The starting design is a nanobody that rests against the helices of an HPt domain-containing protein from Flavobacteriales.

Target: MEMHPRFDQYDAIFGDDPQAYQEFLEALEATLIKSKRNLLEAAAAQDWNVISATRHSLKPTMTLLGAEPVNDLLHQWRPSMSALDPSALDAMLSLVLDAIADKKAKTA

Starting nanobody: QVQLVESGGGLVQAGGSLRLSCAASGFTFSGFIPWWYRQAPGKEREWVAAIMAGMDITWYADSVKGRFTISRDNAKNTVYLQMNSLKPEDTAVYYCNVRGFRPGLRGYSYWGQGTQVTVSA

Predicted structure:
Amino acid sequence: MEMHPRFDQYDAIFGDDPQAYQEFLEALEATLIKSKRNLLEAAAAQDWNVISATRHSLKPTMTLLGAEPVNDLLHQWRPSMSALDPSALDAMLSLVLDAIADKKAKTA
Amino acid sequence: QVQLVESGGGLVQAGGSLRLSCAASGFTFSGFIPWWYRQAPGKEREWVAAIMAGMDITWYADSVKGRFTISRDNAKNTVYLQMNSLKPEDTAVYYCNVRGFRPGLRGYSYWGQGTQVTVSA
């Protein structure tokens, strides 16, 4: 799967306040690490309440980053679909986290 | 019509706590990023905390990290600033601000009237 997270939407929001942007990117990274862990644990436990809540919380952020493949994959993480692929989610969210880390380094 | 009303300011001793509220009408916070700013006498207005909905990502200025917590209550369309371990240098007028972040709302910015926080030594 090819996915290239973009920061142009966040650049527009934070563009004139680099200190605020750094604080946001650090908070985004920490929060996404936690969400990834929660999703992978919920997938293993088939905890559909946690899967659904985390999918909904992630969707606006993944959209702003242009990481729609994450939203598409998590759409399939429903009892009616029964298409869990934890390895694909791990790989995709790791790519997003790498992009955030790179963005933090470039805007420091 | 967008309207923001701050409340909860007052006089408090150093080490004390206050909770500020920003009640919004005429919009939902999901399309906007709420910020808390403050302005002390003789200083420029500065941001102190913000929250982005969805993942509830929060970020803080260095001067308030670990002491202030921003939160929101979607049902009440209200944003809060919990201020703990207050110091005299936290004395300022505190303002709620919202900025649109969706493409159709970008560039829109609304301010409340401000609420005074005074921290005595």

Numbering runs sequentially along each chain, without an antibody numbering scheme. CDR2 supplies much of the interface, laying M52, M55, I57 and W59 on a largely hydrophobic surface around target F24. CDR1 and CDR3 meet target I13, while framework K65 forms a salt bridge with target E23. All structures and effects on binding here come from computation, not experiment.

## Design 1

G54D and T58S alter CDR2 residues that graze target S57 and A27, respectively, while Y108E alters a CDR3 residue without steady contact. If tested, this design should come out far behind the start. It has no reliable pose, so contacts cannot explain why.

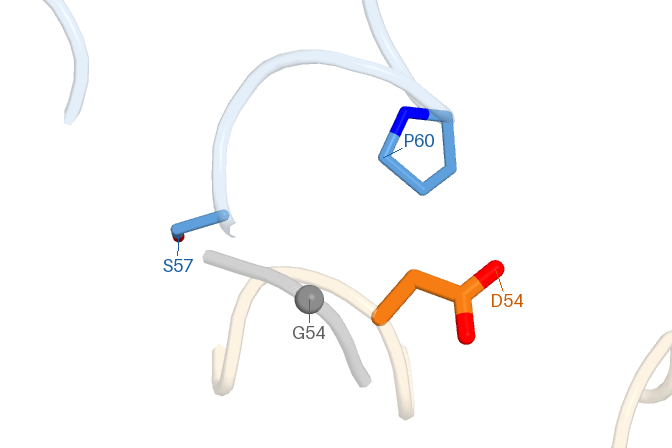
G54D near target S57 and P60, with the old side chain gray, the new one orange and target residues blue. Each close-up shows one of several predicted models, with close polar atoms joined by dashes; the text counts only contacts that most of the models share.

## Design 2

G54A adds a methyl group beside target S57, and I57V shortens a side chain lying on target F24, A27, L28 and T31. The model predicts greatly impaired binding. A54 reaches target P60 and V57 keeps the same partners. Possibly the loop needs glycine's flexibility, or valine fills the space less well.

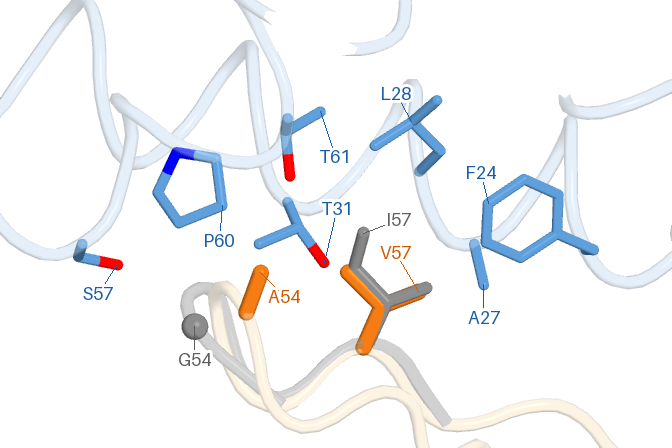
I57V and G54A with target F24, A27, L28, T31, S57, P60 and T61.

## Design 3

I57V again trims the side chain on target F24 and its neighbors, now with G107L at a CDR3 position lacking steady contact. Modeling suggests a large loss of affinity. L107 reaches target A12, but V57 loses F24 and binder R106 loses its hydrogen bond to target Q9. Sharing I57V with design 2 makes that mutation a suspect.

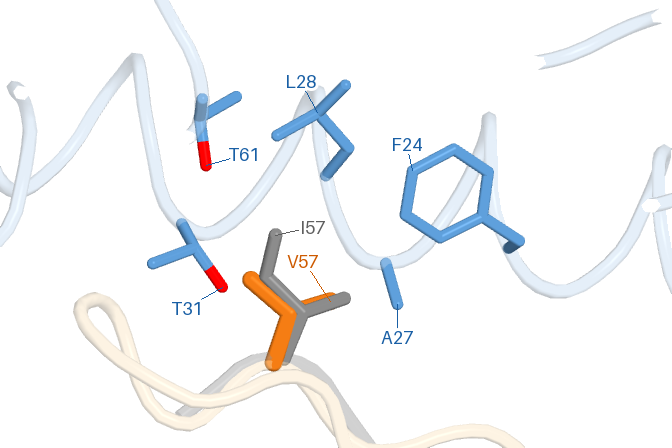
I57V with target F24, A27, L28, T31 and T61.

## Design 4

S30D and G31D add acids at CDR1 positions without steady contact, and W59L replaces the large ring on target F14, E23 and F24. The predicted effect is to improve binding. This becomes the best design so far, and all three mutations carry forward.

The aspartates stay off the interface, and L59 keeps tryptophan's partners. Binder M52 gains target F14, M55 gains L28, and the A53 backbone hydrogen-bonds to T61, although R106 loses its bond to Q9. A smaller residue at 59 may let CDR2 settle closer, but the aspartates could also contribute.

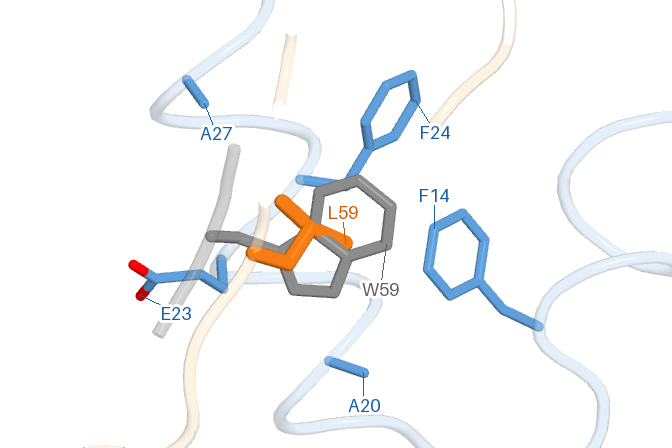
W59L with target F14, A20, E23, F24 and A27.

## Design 5

A53R and L59R put arginines at the backbone bond to target T61 and the contact with F14, E23 and F24. This design should fall far behind the best design so far. No dependable pose emerges. Burying a charge against phenylalanines is plausibly costly, even with E23 nearby.

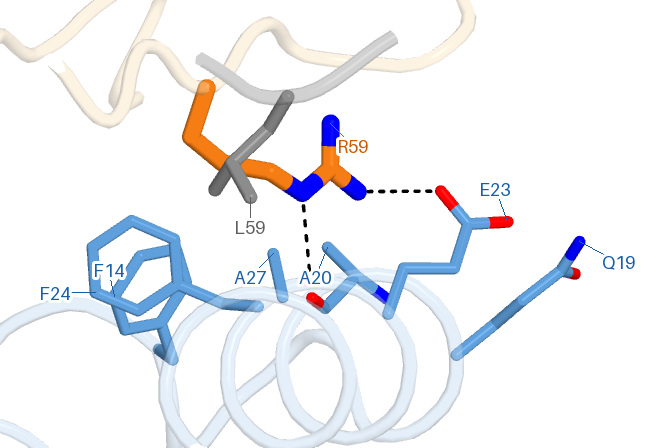
L59R with target F14, Q19, A20, E23, F24 and A27.

## Design 6

G54S enlarges the glycine that skims target S57, P60 and T61, while I57G removes the side chain on F24, A27 and L28. Computed binding is severely impaired. The pose is uncertain, but losing isoleucine would likely leave a hydrophobic gap.

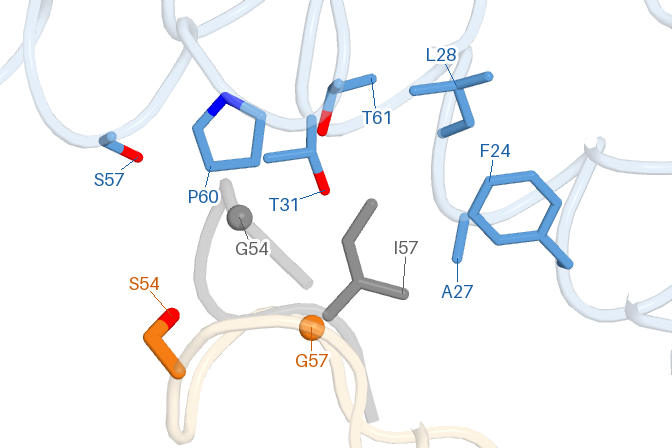
I57G and G54S, laid onto the earlier design's pose, with target F24, A27, L28, T31, S57, P60 and T61.

## Design 7

A53M changes the residue bonded to target T61, L59A shrinks the one on F14, E23 and F24, and F101I replaces the CDR3 ring on I13 and L64. Modeled affinity drops sharply. M53 reaches target P60, but A59 loses F14 and I101 only brushes Q9 and I13. Both smaller side chains probably leave hydrophobic surface uncovered.

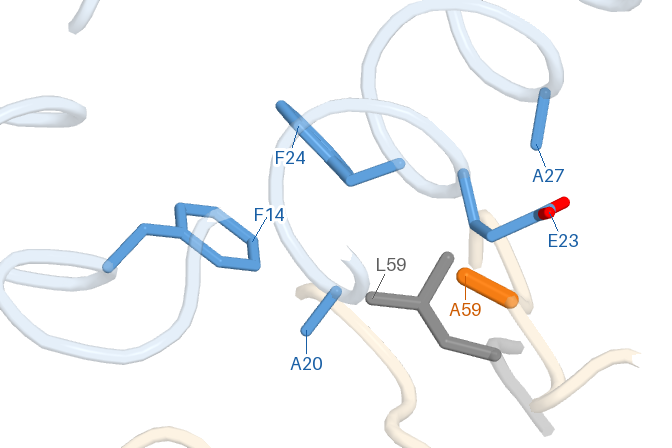
L59A with target F14, A20, E23, F24 and A27.

## Design 8

W35I replaces the CDR1 ring on target F14 and A20, and L59I reshapes the side chain on F14, E23 and F24. The expected effect is to reduce binding. I59 keeps its partners and adds A20, whereas I35 has no steady contact, making the missing tryptophan the likelier cause.

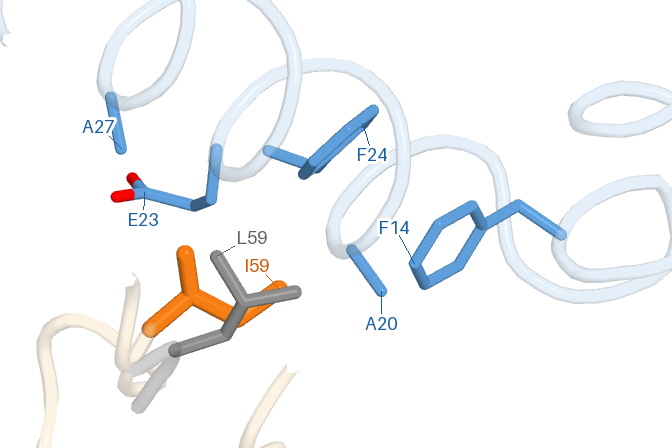
L59I with target F14, A20, E23, F24 and A27.

## Design 9

I57V and L59W change the two CDR2 residues sharing target F24, and G107L adds bulk in CDR3. This design should rank far below the best design so far. V57 and W59 keep their partners, and L107 reaches target A12 and I13. However, binder M52 loses F14, and backbone bonds from A53 to T61 and M55 to S57 disappear, suggesting a less well seated CDR2.

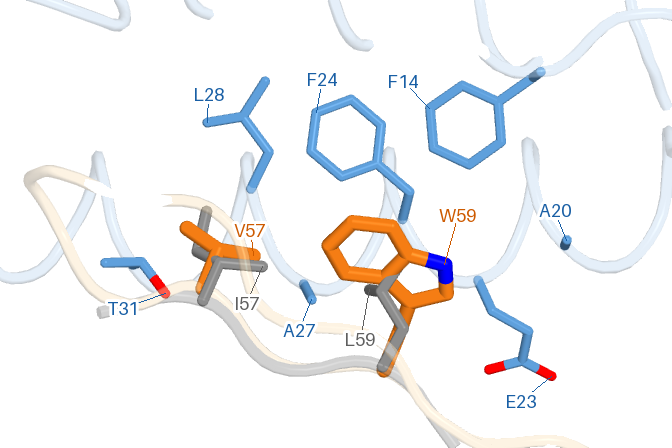
I57V and L59W with target F14, A20, E23, F24, A27, L28 and T31.

## Design 10

A53S and G54Q place polar side chains where the loop bonds to target T61 and skims S57 and P60. The model indicates much weaker binding. Q54 touches P60, but S53 has no steady contact, binder M52 loses Y10, and M55 loses its backbone bonds to S57. The extra bulk may push the loop away.

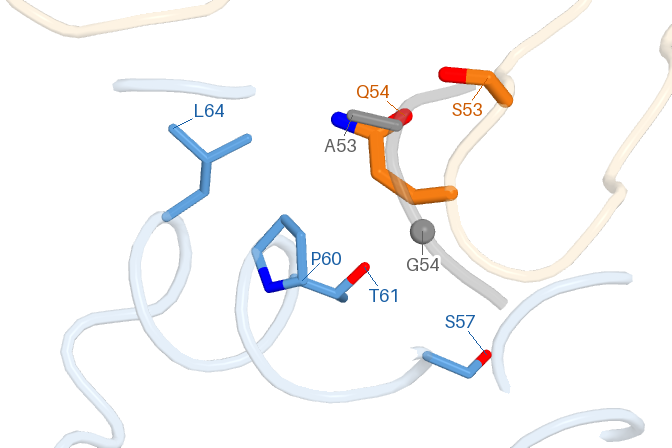
G54Q and A53S with target S57, P60, T61 and L64.

## Design 11

G54I adds bulk beside target P60, I57L reshapes the contact with F24, A27 and L28, and F101L removes the ring on I13 and L64. Modeling suggests the binder loses much affinity. I54 meets P60, but L57 loses L28, L101 only grazes I13, and the bond to T61 goes. Hydrophobicity apparently cannot substitute for shape.

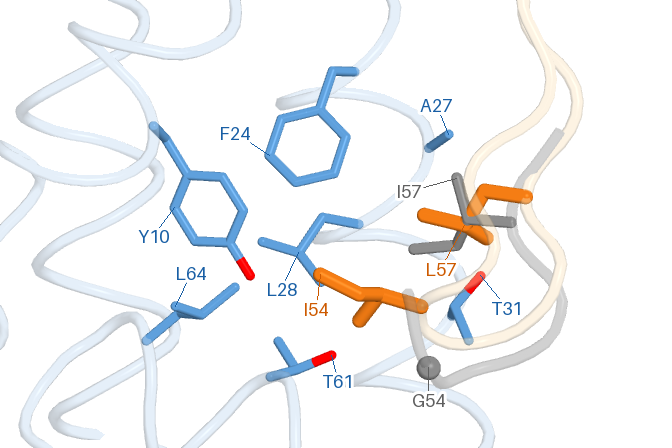
I57L and G54I with target Y10, F24, A27, L28, T31, T61 and L64.

## Design 12

M52Q makes the residue on target Y10, F14 and F24 polar. It comes with G54S beside P60 and P103S at a CDR3 position without steady contact. The predicted effect is to reduce binding greatly. Q52 trades its aromatic partners for a hydrogen bond to target T61, probably a poor exchange. S54 touches P60 and S103 brushes Q9, while the backbone bonds to S57 and T61 vanish.

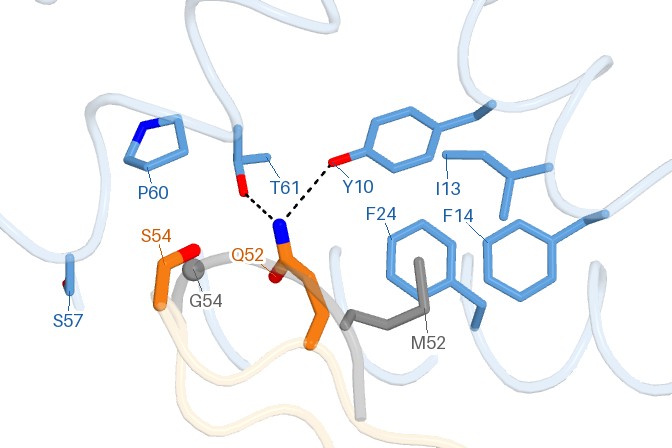
M52Q and G54S with target Y10, I13, F14, F24, S57, P60 and T61.

## Design 13

M52L and L59W change two residues sharing target F14 and F24, while F29Y alters CDR1 away from the interface. This design should trail the best design so far by a wide margin. Y29 stays clear, and L52 keeps only F24, suggesting that methionine's reach matters. W59 retains its partners but again coincides with loss of the bond to target T61.

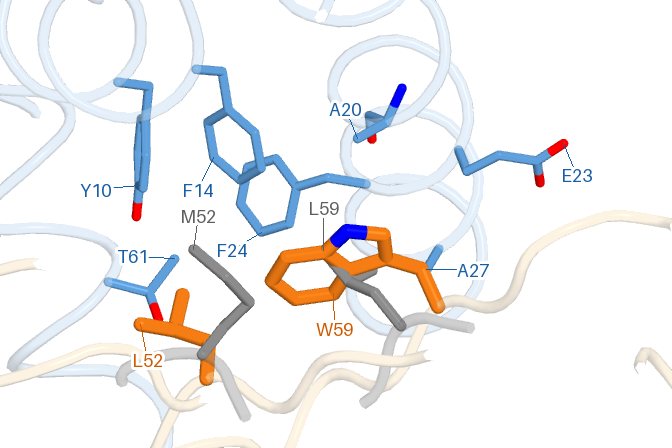
L59W and M52L with target Y10, F14, A20, E23, F24, A27 and T61.

## Design 14

I33V, L59V and F101L shrink residues on target I13, on F14, E23 and F24, and on I13 and L64, respectively. Computed binding is impaired. V33 keeps I13, but V59 loses F14, L101 loses I13, and the bond to T61 disappears. New hydrogen bonds to target Q9 and Q19 apparently do not compensate.

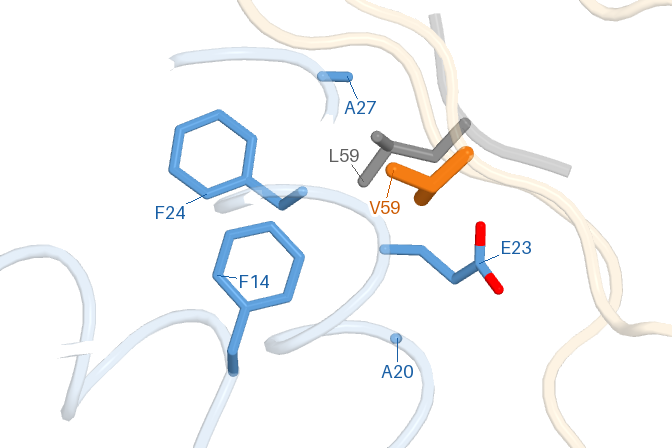
L59V with target F14, A20, E23, F24 and A27.

## Design 15

G54Y and I57F introduce rings beside target P60 and against F24, A27 and L28. Modeled affinity falls steeply. Y54 touches P60 and hydrogen-bonds to Y10, and F57 adds T31. Yet binder M52 loses Y10, A53 its bond to T61, and M55 its contact with L28, so the rings may displace their neighbors.

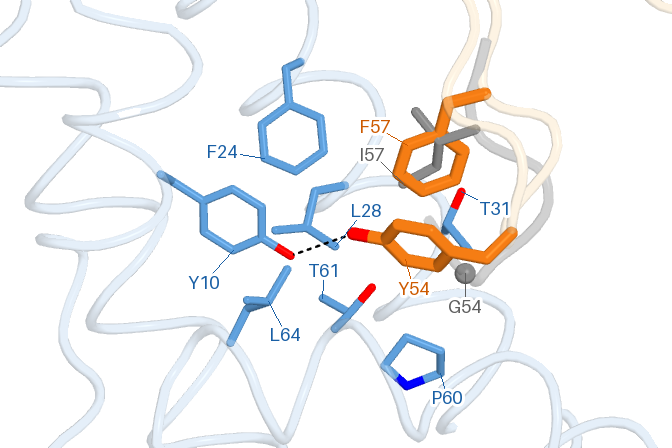
I57F and G54Y with target Y10, F24, L28, T31, P60, T61 and L64.

## Design 16

A53V enlarges the residue whose backbone bonds to target T61, and L105N changes a CDR3 position without steady contact. The predicted effect is to improve binding, and both mutations are kept. V53 adds contact with target P60 while preserving the bond, and N105 stays off the interface. Valine's compact fit is a plausible explanation, though the mutations are not tested separately.

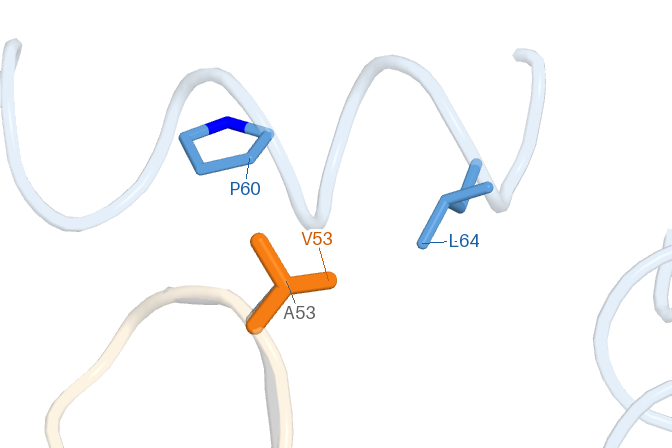
A53V with target P60 and L64.

## What the predictions favor

Design 16 is the best overall, carrying S30D, G31D, A53V, W59L and L105N. It is predicted to bind far better than the start, with a confidently modeled interface.

Final nanobody: QVQLVESGGGLVQAGGSLRLSCAASGFTFDDFIPWWYRQAPGKEREWVAAIMVGMDITLYADSVKGRFTISRDNAKNTVYLQMNSLKPEDTAVYYCNVRGFRPGNRGYSYWGQGTQVTVSA

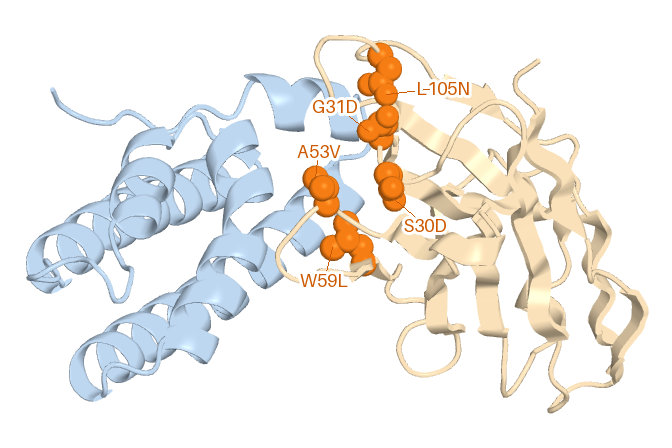
The final complex, with the target pale blue, the binder pale orange and side chains that differ from the start as orange spheres.

The predictions favor a closely fitted, hydrophobic CDR2. That means flexible methionine at 52 for target Y10, F14 and F24, compact valine at 53 for P60, isoleucine at 57 for F24, A27 and L28, and medium-sized leucine at 59 for F14 and F24. Binder M55, never varied, covers target L28, T31, L32 and L58, while backbone bonds hold the loop to S57 and T61. Around this core, the predictions favor aromatic W35 against target F14 and A20, and F101 against I13 and L64. At the rim, binder K65 pairs with target E23, and R99 and R106 hydrogen-bond to the I13 backbone and Q9.

Avoid replacing binder G54 or I57, putting charged or polar side chains in the core, and gaining contacts at the expense of the backbone bonds. Every design that changes G54 or I57 is predicted to bind far worse, although mutations always come in combination, so individual effects remain inferences.